A glutamate on a helix of RuvB, the bacterial Holliday junction ATP-dependent DNA helicase, offers a binder three things: a carboxylate, a backbone that can hydrogen-bond, and a carbon stem to pack against. Here it faces an antibody Fv. All structures and outcomes below are computed, and none has been tested by experiment.

Target sequence: MDRKVLKLILESYGGGPVGIESLAASLNEEVDTIADTVEPYLLKAGYLKRTPRGRTATKLAFDHFNVKYTKEKQEELF

Starting Fv: VH: EVQLQQSGPELEKPGASVKISCMASGYTFTRYNMNWVKQSNGKSLEWIGNISPLFGTARYNQKFKDKATLTVDKSSSTAYMQLKSLTSEDSAVYYCARIGQGGDAPGGMDYWGQGTSVTVSS VL: DIVMTQSPATLSVTPGDRVSLSCRASQSIRKLLHWYQQKSHESPRLLIKYASSSGIPSRFSGSGSGSDFTLSINSVEPEDVGVYYCQNGNPLRSTFGSGTKLEIK

Structure prediction before any mutation:
Amino acid sequence: MDRKVLKLILESYGGGPVGIESLAASLNEEVDTIADTVEPYLLKAGYLKRTPRGRTATKLAFDHFNVKYTKEKQEELF
Amino acid sequence: EVQLQQSGPELEKPGASVKISCMASGYTFTRYNMNWVKQSNGKSLEWIGNISPLFGTARYNQKFKDKATLTVDKSSSTAYMQLKSLTSEDSAVYYCARIGQGGDAPGGMDYWGQGTSVTVSS
Amino acid sequence: DIVMTQSPATLSVTPGDRVSLSCRASQSIRKLLHWYQQKSHESPRLLIKYASSSGIPSRFSGSGSGSDFTLSINSVEPEDVGVYYCQNGNPLRSTFGSGTKLEIK
């Protein structure tokens, strides 16, 4: 489950940002399942971070899937 | 500024193939997926599929899985759609469109190419 | 696939009218619905995202969640003529409604 959610964020949402409701809808899962079991692990392990615009995959997440990390242009402003 | 520039109009015979390009600029190409949409008769919109430039993996509407092939070239920031075994039913305008990100929700297709007209002679 | 049903097919109005366009999904899509405007000879443009954002211009607004959604125009202007599409915005499986054509009488 954890790897599947992280891959969805990277592959279908470009690494984020993406909201919890959109993740739940895409996976046909309950929000509580993702928020209570999957997201805490991914945050603690450093694969995700919370931002004002939603959940965003970190460089560690990109490295985990052997894909090249690139910063989004809007992120470069800060 | 974000721009999606598609290749020009195509006139083809039944049974041929065509490859449409969509060159992206003004954003980080690998951070946004690219959708492809068919518009028939100036009305109907149909989602063909999308591709992740980051993974190079495509996802298709089952109706189009044996018709369309989506690819990307990361070095040129260009997405491609190939349509094979053309019939008159493939005559349409085809759009590439970027899936937007932002805020507290996923965006829709926030930037669209200008469209590529494909005409298959009968 | 989730079928998106739009009504009416055509809506003929007078400038200044307040109008509503309906979109119904065959299953719940929560708030993952987008609206597009397509004027004659143009590409579609994203008008409303996530069901309920305000549009640009601000006379456009969206409402609804689950399976029933509405696009509202609080004072139609002549430049609003075009076709309006709703979309199930699930990136894993997306579908469009058949569109509502907005005309001026």
């Amino acid at each position: 489950m954890d790897r599947k959610v992280l891959k969805l964020i990277l592959e279908s949402y470009g690494g984020g940002p993406v909201g919890i409701e959109s993740l739940a809808a895409s996976l046909n899962e309950e929000v509580d399942t993702i928020a209570d079991t999957v997201e805490p692990y991914l945050l603690k392990a450093g694969y995700l971070k919370r931002t004002p615009r939603g959940r965003t995959a970190t460089k560690l997440a990109f490295d985990h899937f052997n894909v090249k990390y690139t910063k989004e242009k809007q992120e470069e402003l800060f | 500024e974000v721009q999606l520039q598609q290749s020009g109009p195509e006139l083809e015979k039944p049974g041929a193939s065509v490859k449409i390009s969509c060159m992206a600029s003004g954003y980080t190409f690998t951070r946004y997926n690219m959708n492809w949409v068919k518009q028939s008769n100036g009305k109907s919109l149909e989602w063909i599929g999308n591709i992740s430039p980051l993974f190079g993996t495509a996802r298709y509407n089952q109706k189009f899985k044996d018709k369309a092939t989506l690819t990307v070239d990361k070095s040129s920031s260009t997405a491609y759609m190939q349509l094979k075994s053309l019939t008159s039913e493939d005559s349409a305008v085809y759009y590439c469109a970027r899936i937007g990100q932002g805020g507290d929700a996923p965006g829709g297709m926030d930037y669209w190419g200008q469209g590529t007209s494909v005409t298959v002679s009968s | 696939d989730i079928v998106m049903t739009q009504s009416p097919a055509t809506l003929s109005v007078t400038p200044g009218d307040r109008v509503s366009l309906s979109c119904r999904a065959s299953q719940s899509i929560r708030k993952l619905l987008h609206w597009y405007q397509q004027k004659s000879h143009e590409s579609p443009r994203l008008l409303i995202k996530y069901a309920s954002s305000s549009g640009i211009p601000s006379r456009f607004s969206g409402s609804g969640s689950g399976s029933d959604f509405t696009l509202s125009i609080n004072s139609v202007e002549p430049e609003d003529v075009g076709v309006y599409y709703c979309q199930n915005g699930n990136p894993l499986r997306s579908t469009f409604g058949s569109g509502t054509k907005l005309e001026i009488k």

That glutamate is target E11. Binder residues are labelled heavy or light and numbered sequentially along each chain. Each step is compared with the template, the best design so far.

Step 1 pairs heavy G102T with light L32N. The glycine grazes target P17 and R53, and the leucine rests on target A25. Per the model, the pair probably lowers affinity and is dropped. Threonine adds no firm contact, asparagine hardly reaches A25, and light R30 loses its salt bridge to target E21. Reduced packing may contribute, but neither substitution is isolated.

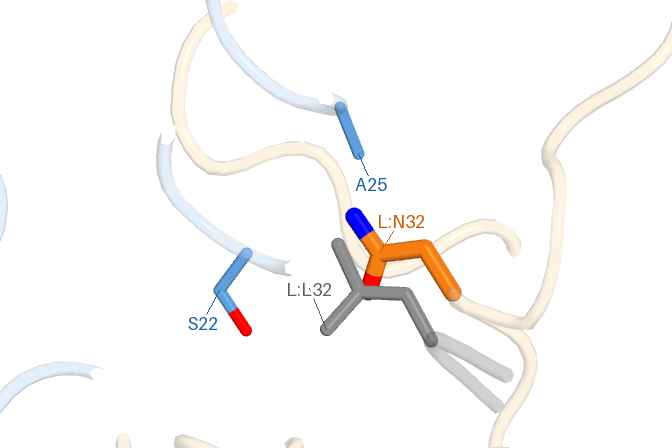
Light L32N beside target S22 and A25, with the old side chain gray, the new one orange and target residues blue. The close-ups each come from a single predicted structure, whose polar contacts are dashed; a bond that most other predictions lack is treated as absent in the text.

Step 2 makes heavy T28D, where threonine skims target T70, K71 and K73. The variant is predicted to perform on par with the template, which stays. Aspartate packs against and hydrogen-bonds to T70, but heavy T30 loses its own bond there, while light R30 and L92 lose contacts with target E21 and S26, respectively. Gains and losses seem to cancel.

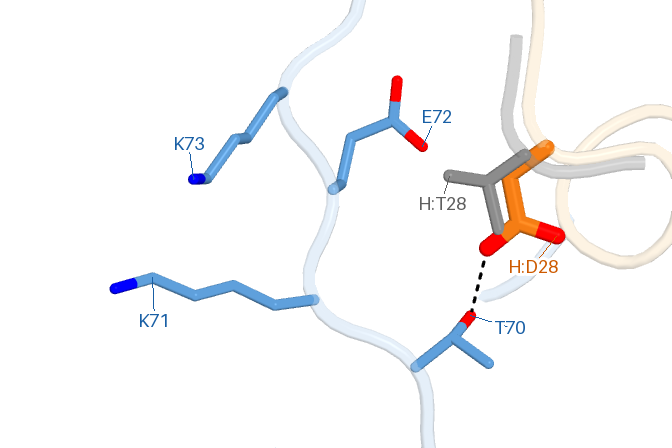
Heavy T28D with target T70, K71, E72 and K73.

Step 3 introduces light P91V at a proline lying against target S12 and Y13. Predicted affinity rises, and the variant becomes the template. Valine keeps both contacts, heavy S52 gains a hydrogen bond to the target E11 backbone, and heavy T28 settles against target T70. The heavy T30 bond and light R30 salt bridge disappear. Removing proline's constraint may let the Fv seat itself better.

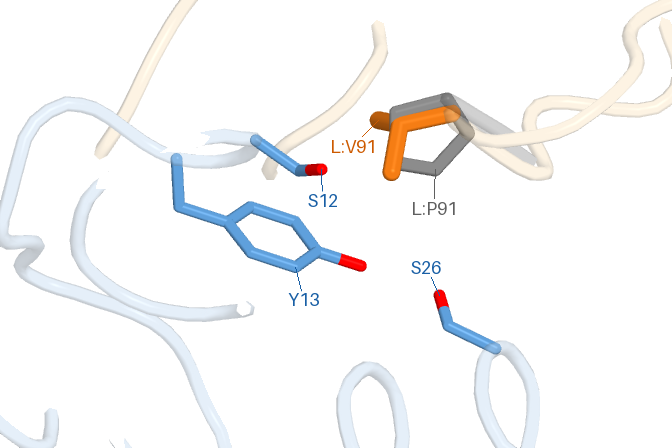
Light P91V with target S12, Y13 and S26.

Step 4 makes heavy S52G, where serine presses against target E11 and bonds to its backbone. Interaction is expected to be strongly disfavoured, so serine stays. Glycine scarcely meets E11, and although heavy T57 now packs there, light V91 loses target S12. The small side chain apparently supplies a close fit that glycine cannot.

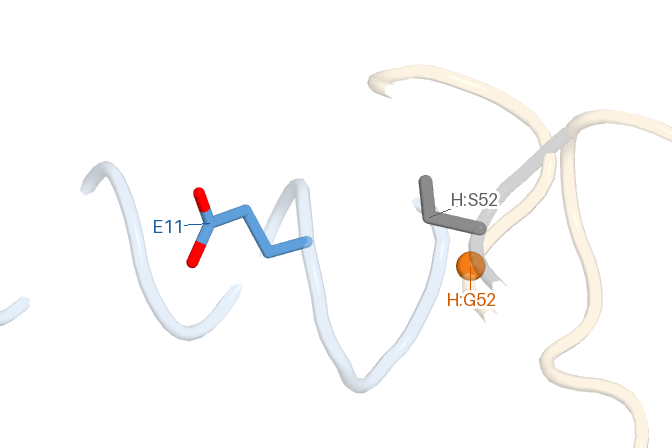
Heavy S52G with target E11.

Step 5, heavy N33F, replaces an asparagine that bonds to the target E11 backbone and lies against target S12. This presumably makes the binder far inferior to the template in modelled binding, and it is discarded. No reliable pose emerges. The ring cannot make asparagine's hydrogen bond and is probably too bulky here.

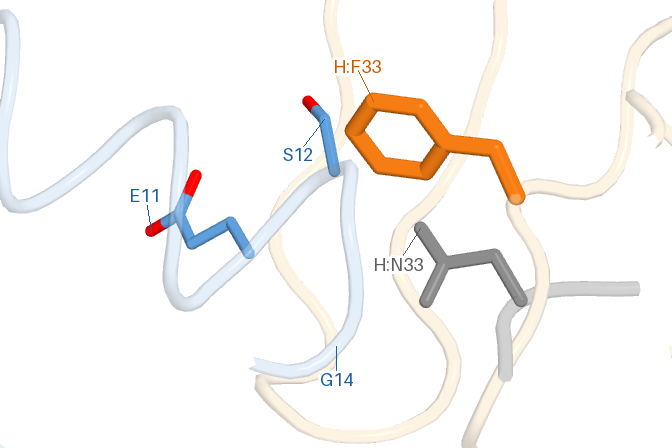
Heavy N33F with target E11, S12 and G14.

Step 6 combines heavy I99Q and light L33I, at positions with no consistent target contact. Per the model, the pair probably boosts affinity, and both enter the template. Glutamine hydrogen-bonds to the target S12 backbone, while light I33 remains out of contact. Light R30 gains packing against target A24, and heavy N33 and light V91 lose theirs against S12. The new bond is a plausible cause, though it is not tested alone.

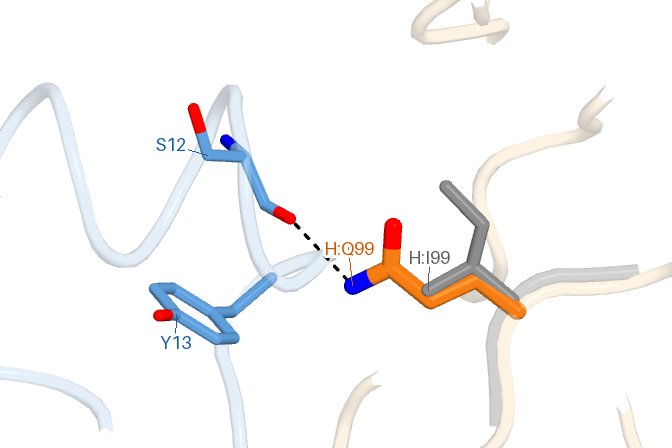
Heavy I99Q with target S12 and Y13.

Step 7 makes light V91Y, where valine leans on target Y13. The variant is predicted to perform worse than the template and is dropped. Tyrosine lies against target L8 and S12 instead, suggesting that the large ring cannot occupy the useful spot beside Y13.

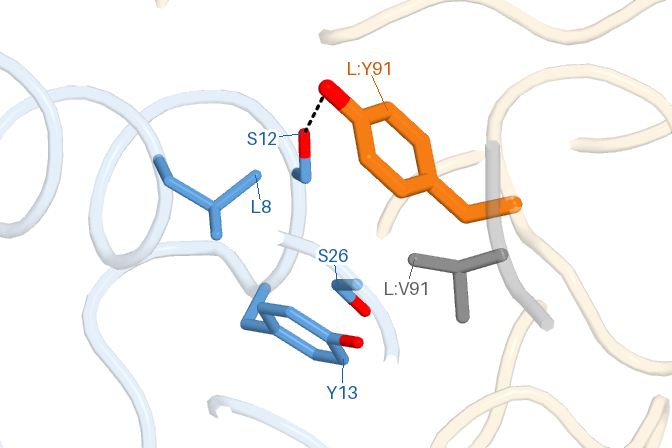
Light V91Y with target L8, S12, Y13 and S26.

Step 8 joins heavy Y32G and heavy F55Y. The original tyrosine touches target E72, and the phenylalanine nestles among target K7, L10, E11, F65 and V67. With both introduced, predicted affinity falls sharply, and the template stands. The variant cannot be placed with confidence. Lost packing at E72, a hydroxyl forced into a largely nonpolar patch, or both could be responsible.

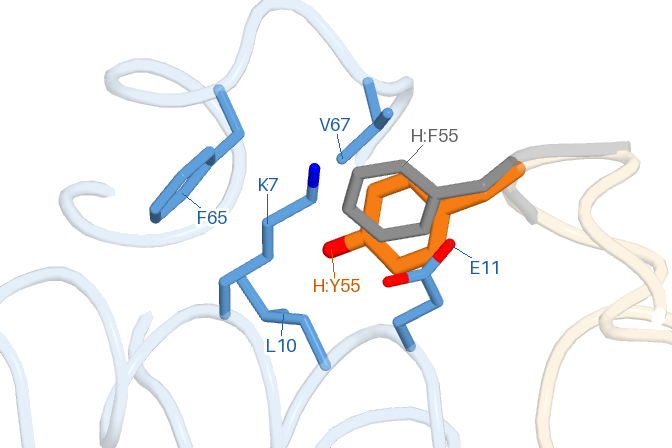
Heavy F55Y, laid onto the template's pose, with target K7, L10, E11, F65 and V67.

Step 9 tries heavy Y32F with heavy S52R, at residues touching target E72 and E11, respectively. Interaction is expected to be heavily disfavoured, and neither is kept. The model finds no dependable arrangement. Crowding by arginine seems likelier than harm from losing tyrosine's hydroxyl, but the pair cannot settle this.

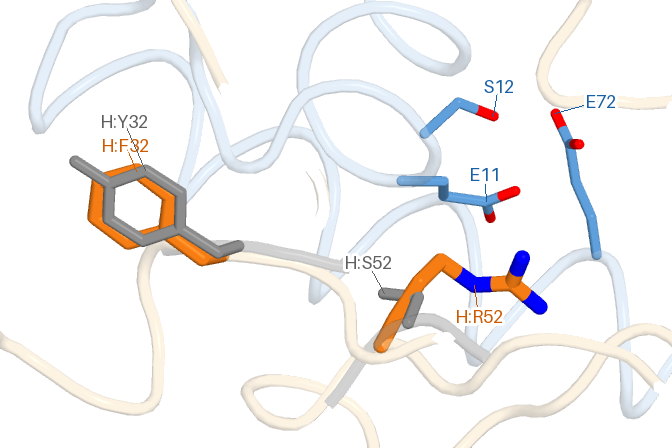
Heavy S52R and Y32F with target E11, S12 and E72.

Step 10 combines heavy T28S and light L32P. The threonine rests on target T70, and the leucine on target S22 and A25. In modelled binding, the pair leaves the binder far inferior to the template and is rejected. Serine only brushes target K71, and proline has no lasting contact. Heavy R31 and N33 shift to other contacts, losing their bonds to the target T70 and E11 backbones. Proline may distort its loop, although both positions lose packing.

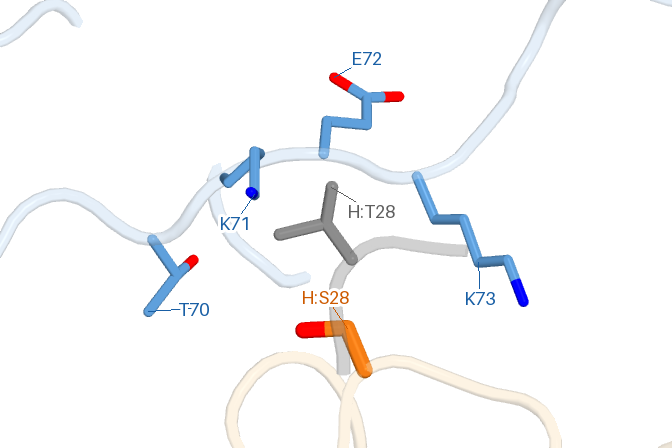
Heavy T28S with target T70, K71, E72 and K73.

Step 11 makes heavy F55N alone, replacing the ring that contacts target K7, L10, E11, F65 and V67. Per the model, this probably lowers affinity greatly, so phenylalanine remains. No trustworthy pose results. A short polar amide is presumably unable to cover this mostly hydrophobic surface.

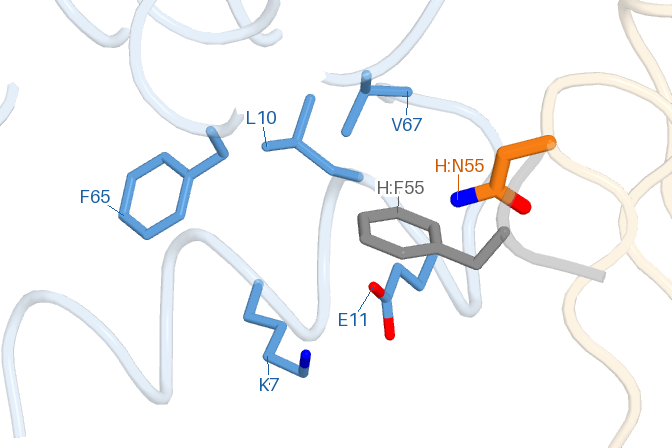
Heavy F55N with target K7, L10, E11, F65 and V67.

Step 12 makes light L32Q, where leucine lies against target S22 and A25. The variant is predicted to perform about as well as the template, which is retained. Glutamine still packs against A25, although light R30 loses target A24. Reaching A25 may matter more here than being strictly nonpolar.

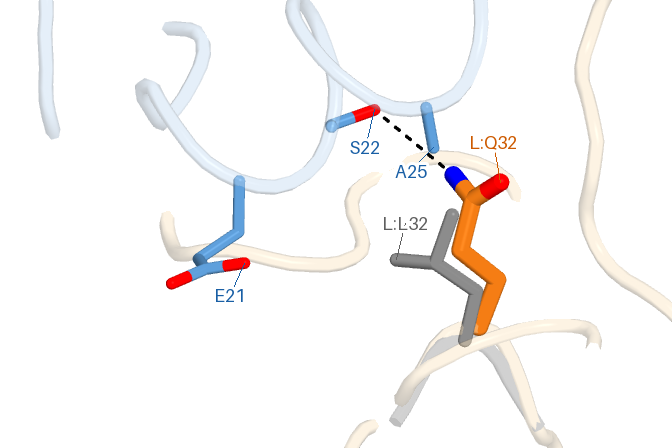
Light L32Q with target E21, S22 and A25.

Step 13 pairs light V91A and light L92A, whose original side chains meet target Y13 and S26, respectively. With the alanines introduced, predicted affinity falls, and both are dropped. Light A91 still contacts Y13, but light A92 no longer holds against the target. This points to the missing leucine without isolating it.

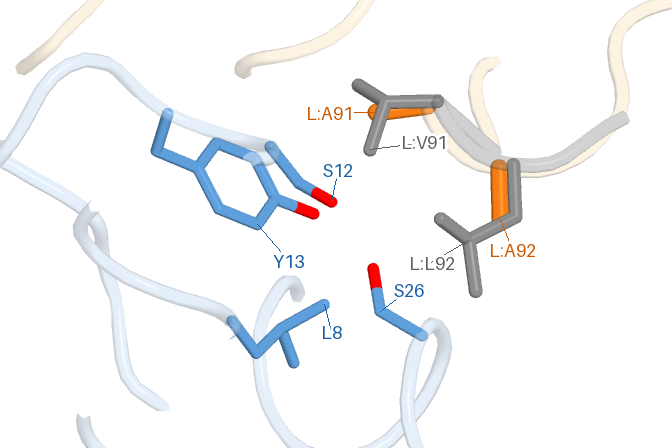
Light V91A and L92A with target L8, S12, Y13 and S26.

Step 14 combines heavy G102S and light Y50L. The glycine now shares a backbone-to-backbone hydrogen bond with target P17, while the tyrosine has no regular target contact. Interaction is expected to be disfavoured, so the template stays. Serine merely grazes P17, and leucine remains out of contact. Glycine may permit the loop shape that the bond needs, though an indirect effect of light Y50L is possible.

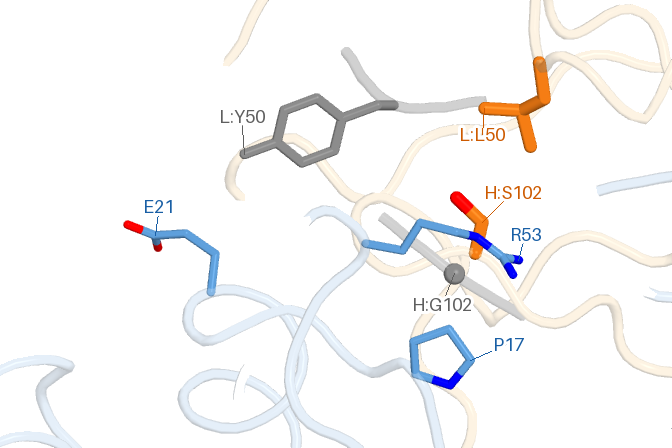
Heavy G102S and light Y50L with target P17, E21 and R53.

Step 15 makes heavy G103D, where glycine's backbone bonds to those of target G19 and R53. In modelled binding, the variant is presumably on par with the template and is not adopted. Aspartate keeps hydrogen bonds to both backbones, which may explain the tolerance, while light R30 loses its packing against target A24.

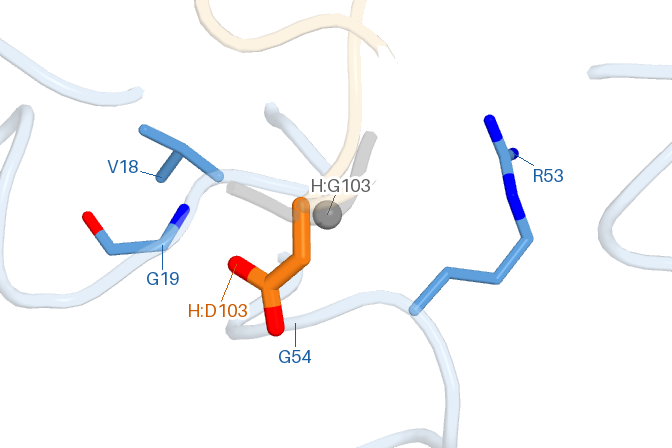
Heavy G103D with target V18, G19, R53 and G54.

The best design is the template from step 6, carrying light P91V, heavy I99Q and light L33I. It is predicted to bind far better than the starting Fv, with a confidently modelled interface.

Final Fv: VH: EVQLQQSGPELEKPGASVKISCMASGYTFTRYNMNWVKQSNGKSLEWIGNISPLFGTARYNQKFKDKATLTVDKSSSTAYMQLKSLTSEDSAVYYCARQGQGGDAPGGMDYWGQGTSVTVSS VL: DIVMTQSPATLSVTPGDRVSLSCRASQSIRKLIHWYQQKSHESPRLLIKYASSSGIPSRFSGSGSGSDFTLSINSVEPEDVGVYYCQNGNVLRSTFGSGTKLEIK

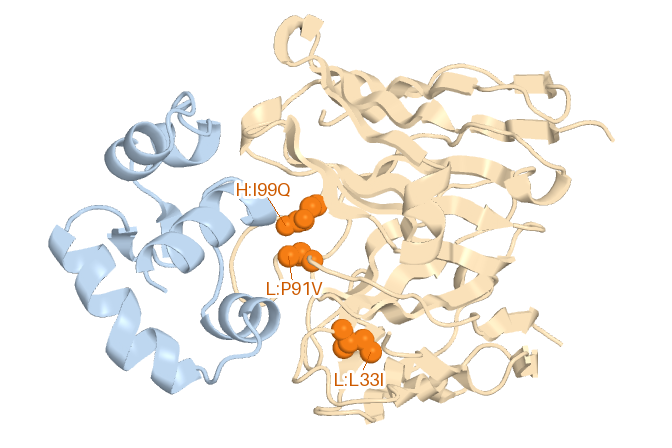
The final complex, with the target pale blue, the binder pale orange and side chains that differ from the start as orange spheres.

For this target, the predictions favour hydrophobic cover beside a network of backbone hydrogen bonds. Heavy L54 and F55 cover target L10, F62, F65 and V67. Around target E11 and S12, compact polar residues suit heavy positions 33 and 52, heavy T57 bonds to the glutamate, and glutamine at heavy 99 reaches the backbone. Heavy R31 and Q101 through G103 add further bonds to the target backbone, and heavy Y32 rests on target E72. On the light chain, the predictions favour valine at 91 against target Y13, leucine at 92 against target S26, and leucine or glutamine at 32 to reach target A25.

They disfavour a ring at heavy 33 or tyrosine at light 91, glycine at heavy 52, and asparagine at heavy 55. Arginine at heavy 52, proline at light 32 and side chains at heavy 102 are also suspect, though seen only in pairs. Aspartate at heavy 28 or 103 is tolerated but brings no predicted gain.